Design review of a minibinder against ComEA

A methionine on a surface loop was the most distinctive residue of this site on competence protein ComEA, from Gammaproteobacteria. Just before it in the chain lay a pair of glycines, and after it came helices bearing acidic side chains and a leucine. All structures and effects on binding described here came from computational prediction, and none from an experiment.

Target sequence: MIRTICLAALLTLGGMTAANDVASEPTVNINQADAATLAEALHGVGLARAEAIVRYREANGGFMTPEELANVSGIGLATVDRNQARIRVSDEE

Starting minibinder, 88 residues: SYERIIRFYKRILERYARLFASIESYKNIVRAQRFLKFVLRKIEEALRSPDLSPEERRRLRHYRRKFRILIEAYERKKERYLRERRAA

In the starting model, the binder's first helix ran past target T65, E67 and D81, while its second reached from target N60 and the methionine, M64, across to L77. Each candidate was made from, and compared with, the best design so far, called the parent.

The annotation for R31E/R34N, in the second helix, was a large predicted loss of affinity. Binder R31 had bonded to the backbone of target N60 and G62 and formed a salt bridge with E68, while R34 only grazed the target. The candidate could not be placed reliably. Repulsion between the new glutamate and target E68 was a plausible cause, though the substitutions were not separated.

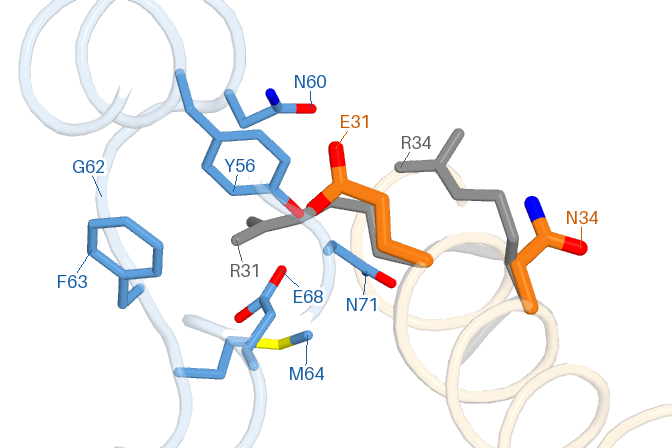
R31E/R34N laid onto the parent's pose near target N60, G62 and E68, with old side chains gray, new ones orange and target residues blue. These views use one predicted model apiece and draw its polar contacts as dashes; the discussion ignores those that don't recur across predictions.

When R31Q/A73F/E79R was introduced, the predicted complex was tighter, and this candidate became the parent. Binder Q31 kept the bond to the target G62 backbone and replaced the salt bridge to E68 with a hydrogen bond. Positions 73 and 79, in the binder's third helix, made no lasting contact before or after. Elsewhere, binder Y9 reached target L77 and binder R11 paired with target D81. No single substitution could be credited.

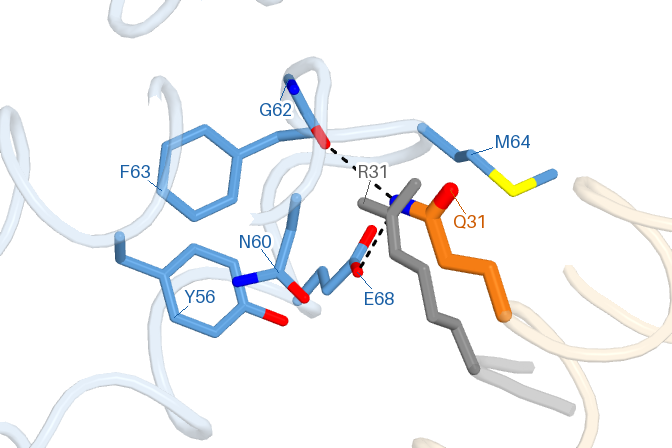
R31Q beside target G62, M64 and E68.

Modelled binding by the F8Y candidate trailed far behind the parent's. In the first helix, F8 had rested against target E67, L77, V80 and D81, and with tyrosine no dependable complex emerged. The added hydroxyl may have been hard to accommodate on this partly nonpolar patch.

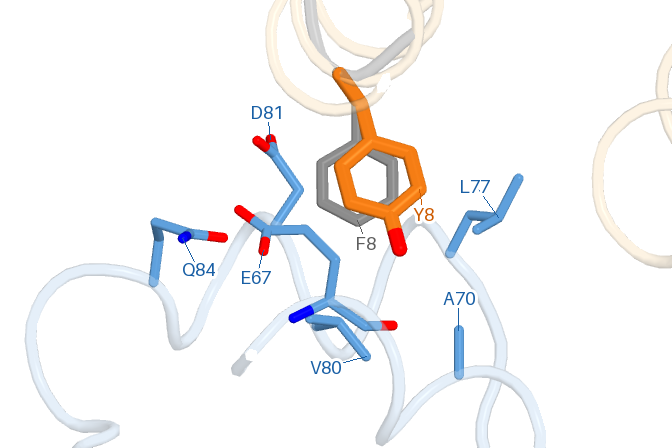
F8Y laid onto the parent's pose, with target E67, L77, V80 and D81.

I12T/I23K/Q31A produced much looser predicted binding than the parent. Binder I12 had lain against target E67, the binder's loop residue I23 against target M64, and Q31 had bonded to target G62 and E68. Nonpolar surface and hydrogen-bonding groups were altered together, and without a credible pose the loss could not be apportioned.

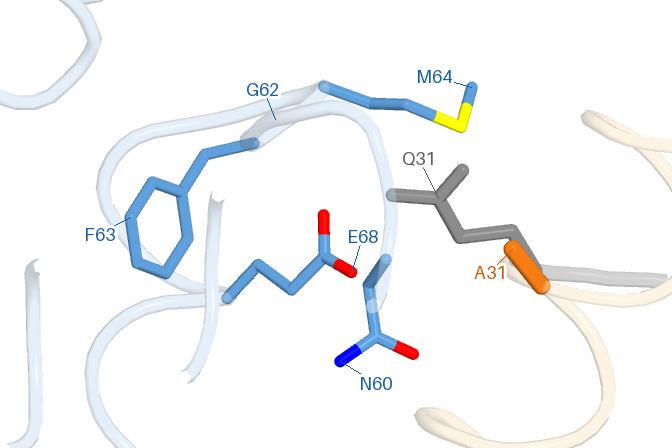
Q31A laid onto the parent's pose, with target G62, M64 and E68.

N28R, in the second helix, was predicted to enhance affinity and was carried forward. The asparagine had simply leaned on target M64. Arginine kept that contact and added hydrogen bonds to the backbone of target G61 and G62, probably because it was long enough to reach the exposed carbonyls of the loop.

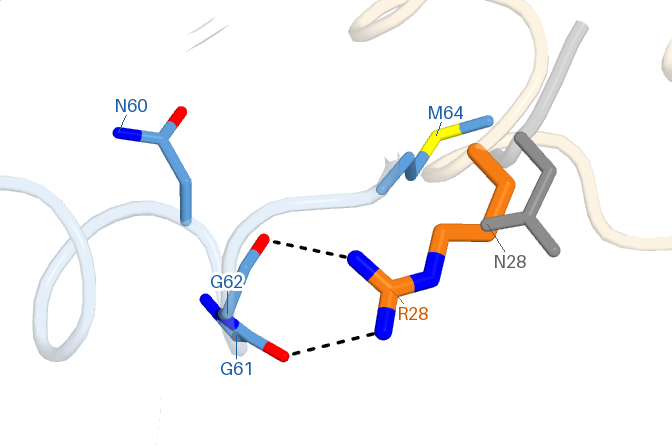
N28R beside target G61, G62 and M64.

With R11N in the first helix, the computed complex was weaker. R11 had touched target E67 and Q84 and formed a salt bridge with D81, whereas asparagine only brushed E67. It apparently lacked the reach and charge for this acidic surface.

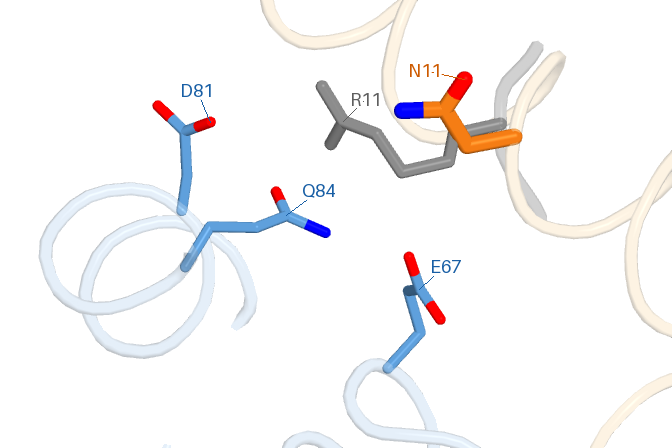
R11N beside target E67, D81 and Q84.

Predicted binding by R11A/F35K fell far short of the parent's. Alanine removed the side chain that paired with target D81, and lysine replaced a second-helix ring lying across target E67, E68 and N71. The model found no reliable arrangement, and either loss could have been responsible.

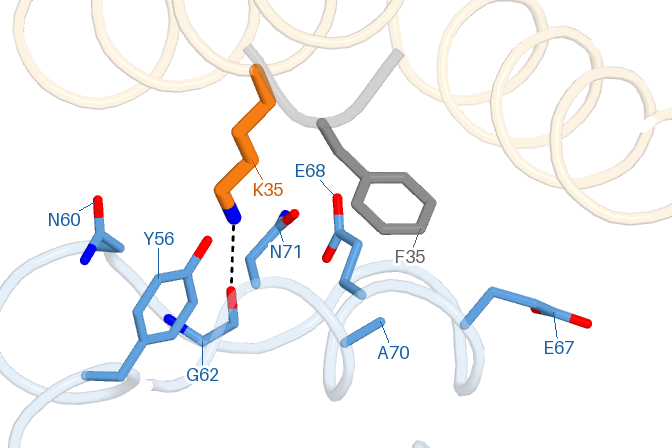
F35K beside target E67, E68 and N71.

I23W/R34T gave far looser modelled binding. Despite its bulk, tryptophan failed to keep the contact between binder I23 and target M64. Threonine lost the hydrogen bond that R34 made to target N60 in this parent, so neither new residue held on to the target.

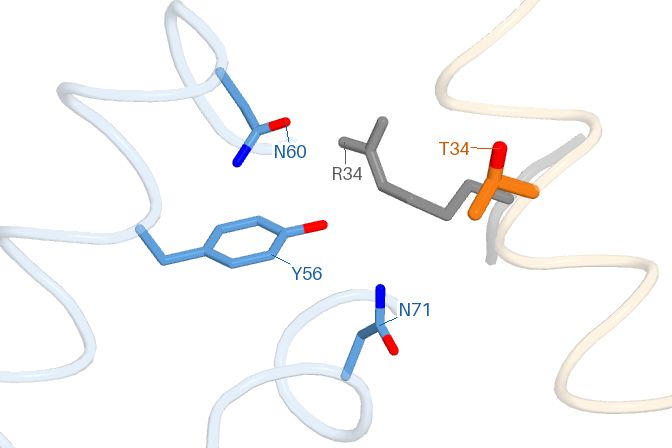
R34T beside target Y56, N60 and N71.

The prediction for R15N/R18V/Q31R was strongly affinity-reducing. In the first helix, N15 offered target E67 a hydrogen bond in place of a salt bridge, and position 18 stayed out of contact. R31 recovered its salt bridge with target E68, but the binder shifted and its R28 lost the bond to target G62.

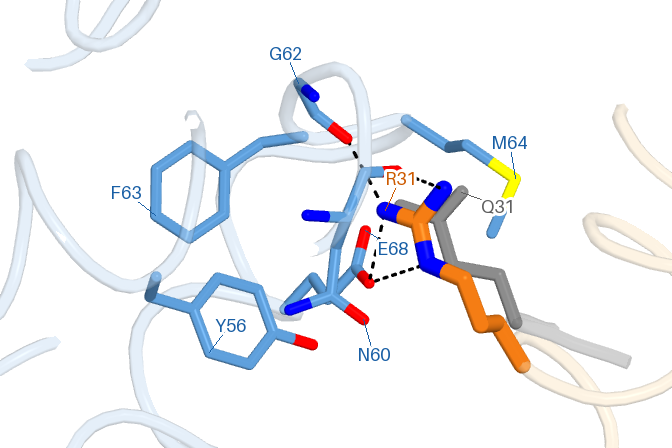
Q31R beside target N60, G62 and E68.

When I23M/Q31N was introduced, the predicted complex was much weaker. The parent's residues had both touched target M64, but the candidate had no trustworthy pose. Asparagine, a carbon shorter than glutamine, may have been unable to span target G62 and E68, although a cost from I23M could not be excluded.

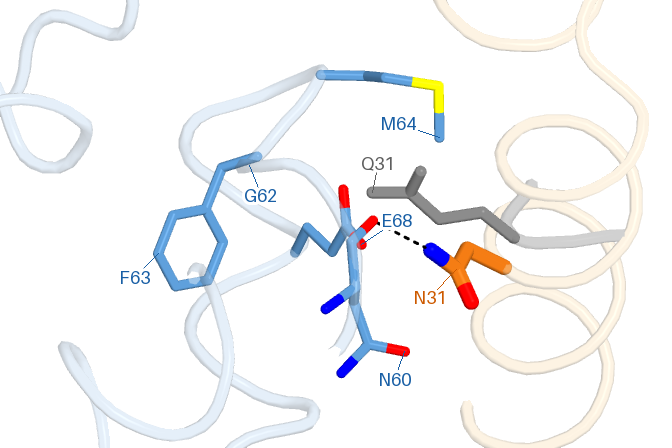
Q31N beside target G62, M64 and E68.

Computed binding by F8Y, now tried on the parent containing R28, trailed that parent's. This time the tyrosine was placed against target E67, L77 and V80, but it lacked phenylalanine's contact with D81. This again suggested that a hydroxyl suited the patch poorly.

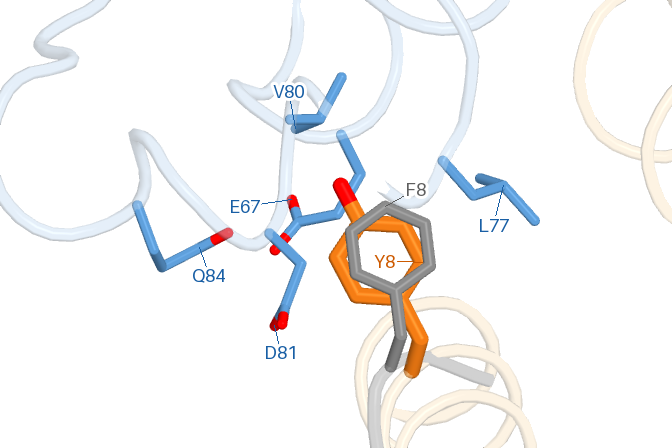
F8Y beside target E67, L77, V80 and D81.

Q31R alone produced far looser predicted binding. Arginine bonded to the backbone of target N60 and G62 and paired with E68, yet binder R28 lost its bond to target G62 and binder I23 left target M64. Neighboring arginines may have competed for the same loop. In this parent, the model clearly preferred glutamine.

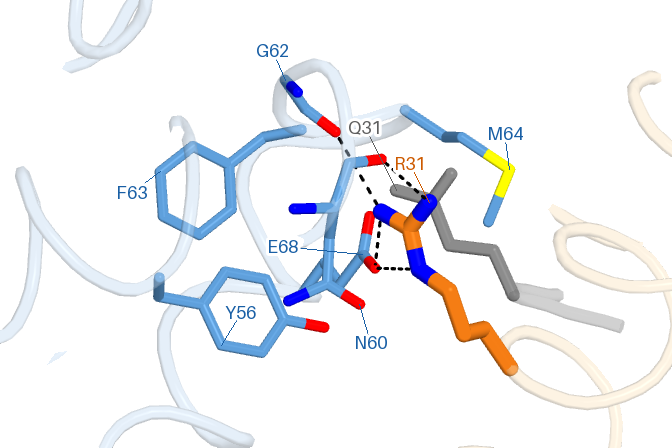
Q31R beside target N60, G62, M64 and E68.

I12R was annotated as sharply reducing predicted affinity. The isoleucine, in the first helix, had sat against target E67, and with arginine no convincing complex formed. Although the charges were complementary, the position probably had room only for a compact side chain.

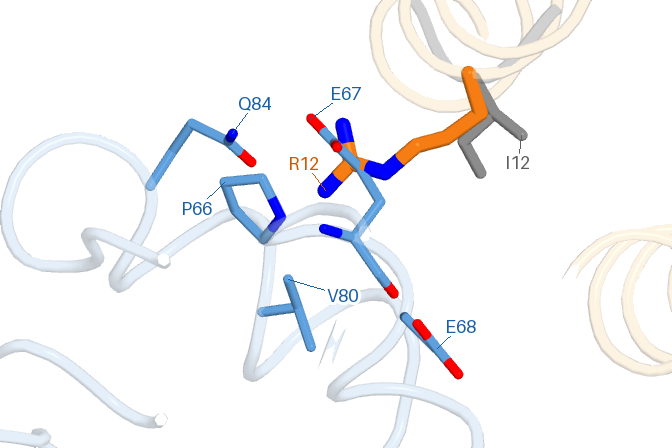
I12R laid onto the parent's pose, with target P66, E67 and E68.

With A32M in the second helix, the modelled complex was much weaker. Alanine had scarcely reached target M64. Methionine settled against it, while binder Q31 lost its own contact there. Crowding was possible, but the contacts did not explain so large a drop.

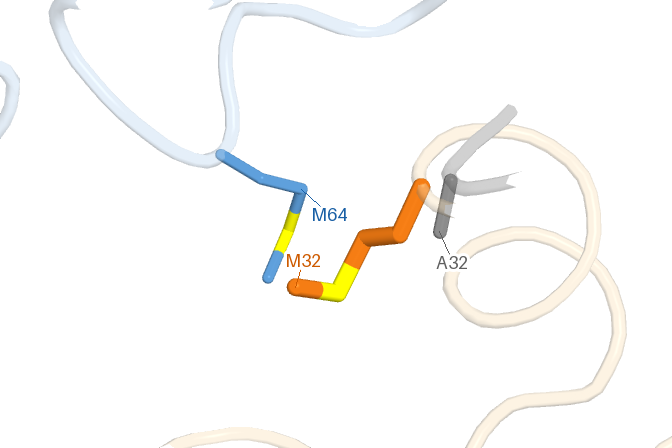
A32M beside target M64.

Expected binding by R11K/R15V/F35K lagged far behind the parent's. The arginines had formed salt bridges with target D81 and E67, and the phenylalanine had covered target E67, E68 and N71. The candidate's placement was uncertain, as it had been for R11A/F35K. That cast suspicion on the shared F35K without isolating it.

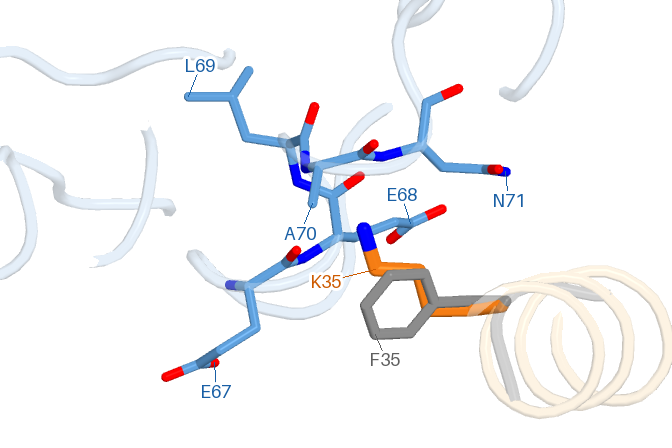
F35K laid onto the parent's pose, with target E67, E68 and N71.

R28M/A32S produced much looser computed binding. Binder M28 still touched target M64 but could not donate hydrogen bonds to the G61 and G62 backbone. Serine, like alanine, hardly met the target, so the lost bonds were the likelier cause.

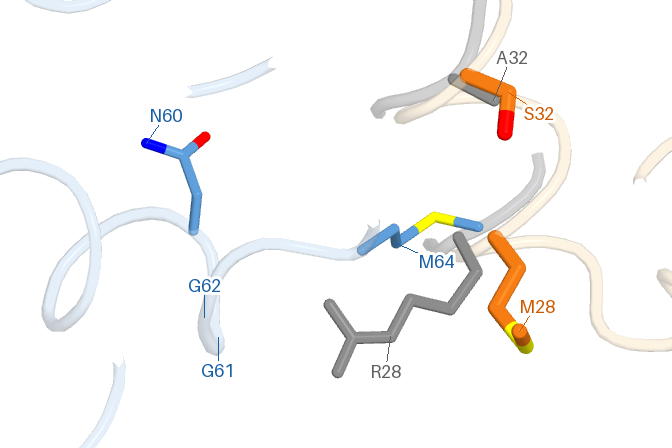
R28M/A32S beside target G61, G62 and M64.

Y9R/L19M, in the first helix, was predicted to reduce affinity greatly. Y9 had rested on target L77, while L19 only skimmed target M64 and T65. No reliable pose resulted, so a mismatch between the new charge and the target's leucine remained a conjecture.

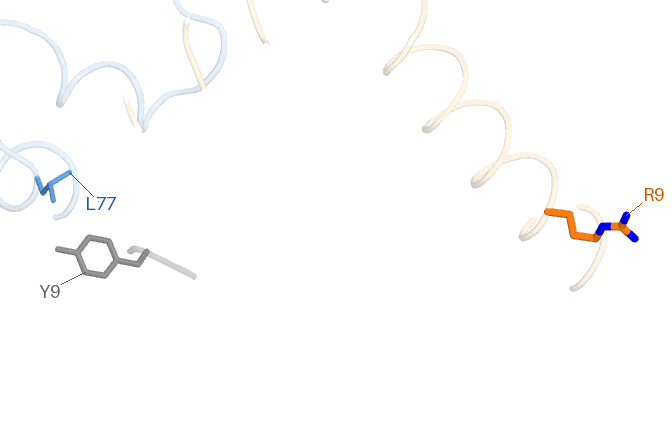
Y9R laid onto the parent's pose, with target L77.

When F8V/R34N was introduced, the predicted complex was tighter, and both substitutions were kept. Valine retained the contacts with target L77 and D81 but gave up E67 and V80, and binder N34 made no bond to target N60. The binder shifted, bringing its R7 into a salt bridge with target D81, its R15 against target P66 and its Y16 into a hydrogen bond with target E68. The smaller residue at position 8 may have allowed this, but neither substitution was tested alone.

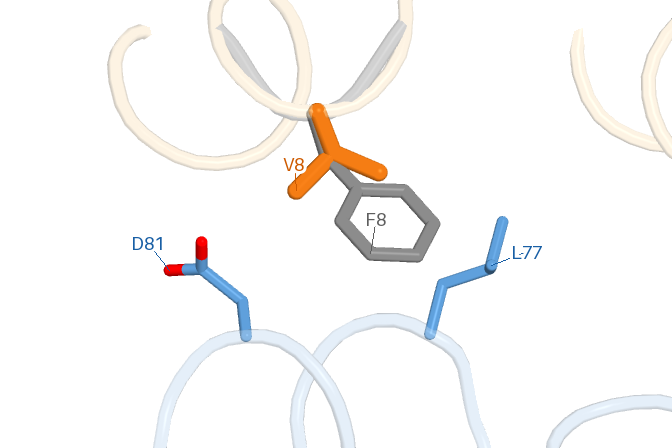
F8V, with the old binder laid onto the new pose, beside target L77 and D81.

Modelled binding by R15E trailed that of the new parent. R15 had lain against target P66 and formed a salt bridge with E67, whereas glutamate touched only target T65. Binder R11 picked up a salt bridge to target E67, which seemingly did not offset an acid placed near that residue.

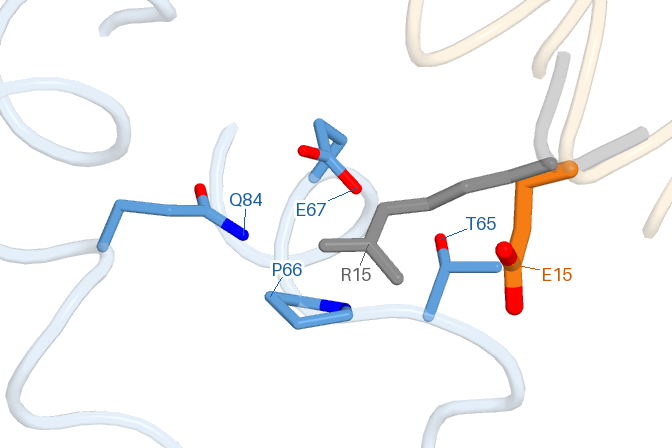
R15E beside target T65, P66 and E67.

The best design overall carried F8V/N28R/R31Q/R34N/A73F/E79R. It was predicted to bind far better than the starting design, and its interface was modelled with confidence.

Final sequence: SYERIIRVYKRILERYARLFASIESYKRIVQAQNFLKFVLRKIEEALRSPDLSPEERRRLRHYRRKFRILIEFYERKKRRYLRERRAA

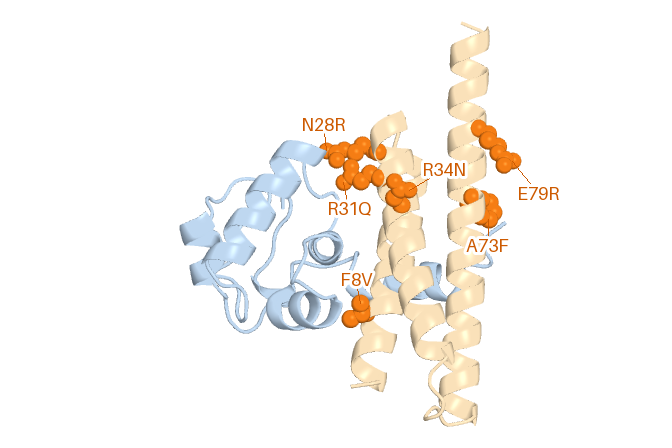
The whole final complex, with the target pale blue, the binder pale orange and side chains that differ from the start as orange spheres.

At the target's loop, the predictions favored arginine at binder position 28 and glutamine at 31, both resting on target M64 and bonding to the glycine backbone, with the glutamine also reaching target E68. Along the binder's first helix, the favored design set R4, R7 and R11 against target D81, R15 against target E67, and Y16 against target T65 and E68. Its compact nonpolar residues I5, V8 and I12 gathered around target L77, while its aromatic F35 and F38 covered the target stretch from E67 to N71. Binder positions 4, 5, 7, 16 and 38 were never varied, so their roles rested on modelled contacts alone.

The predictions disfavored tyrosine at binder position 8, asparagine at 11, arginine at 12, glutamate at 15, methionine at 32, and arginine at 31 alongside R28. Lysine at 35 was suspect, though tried only in combinations. Positive charge thus appeared useful where it could reach a target acid or the loop backbone, and costly where it replaced nonpolar packing or disturbed a neighbor's hydrogen bond.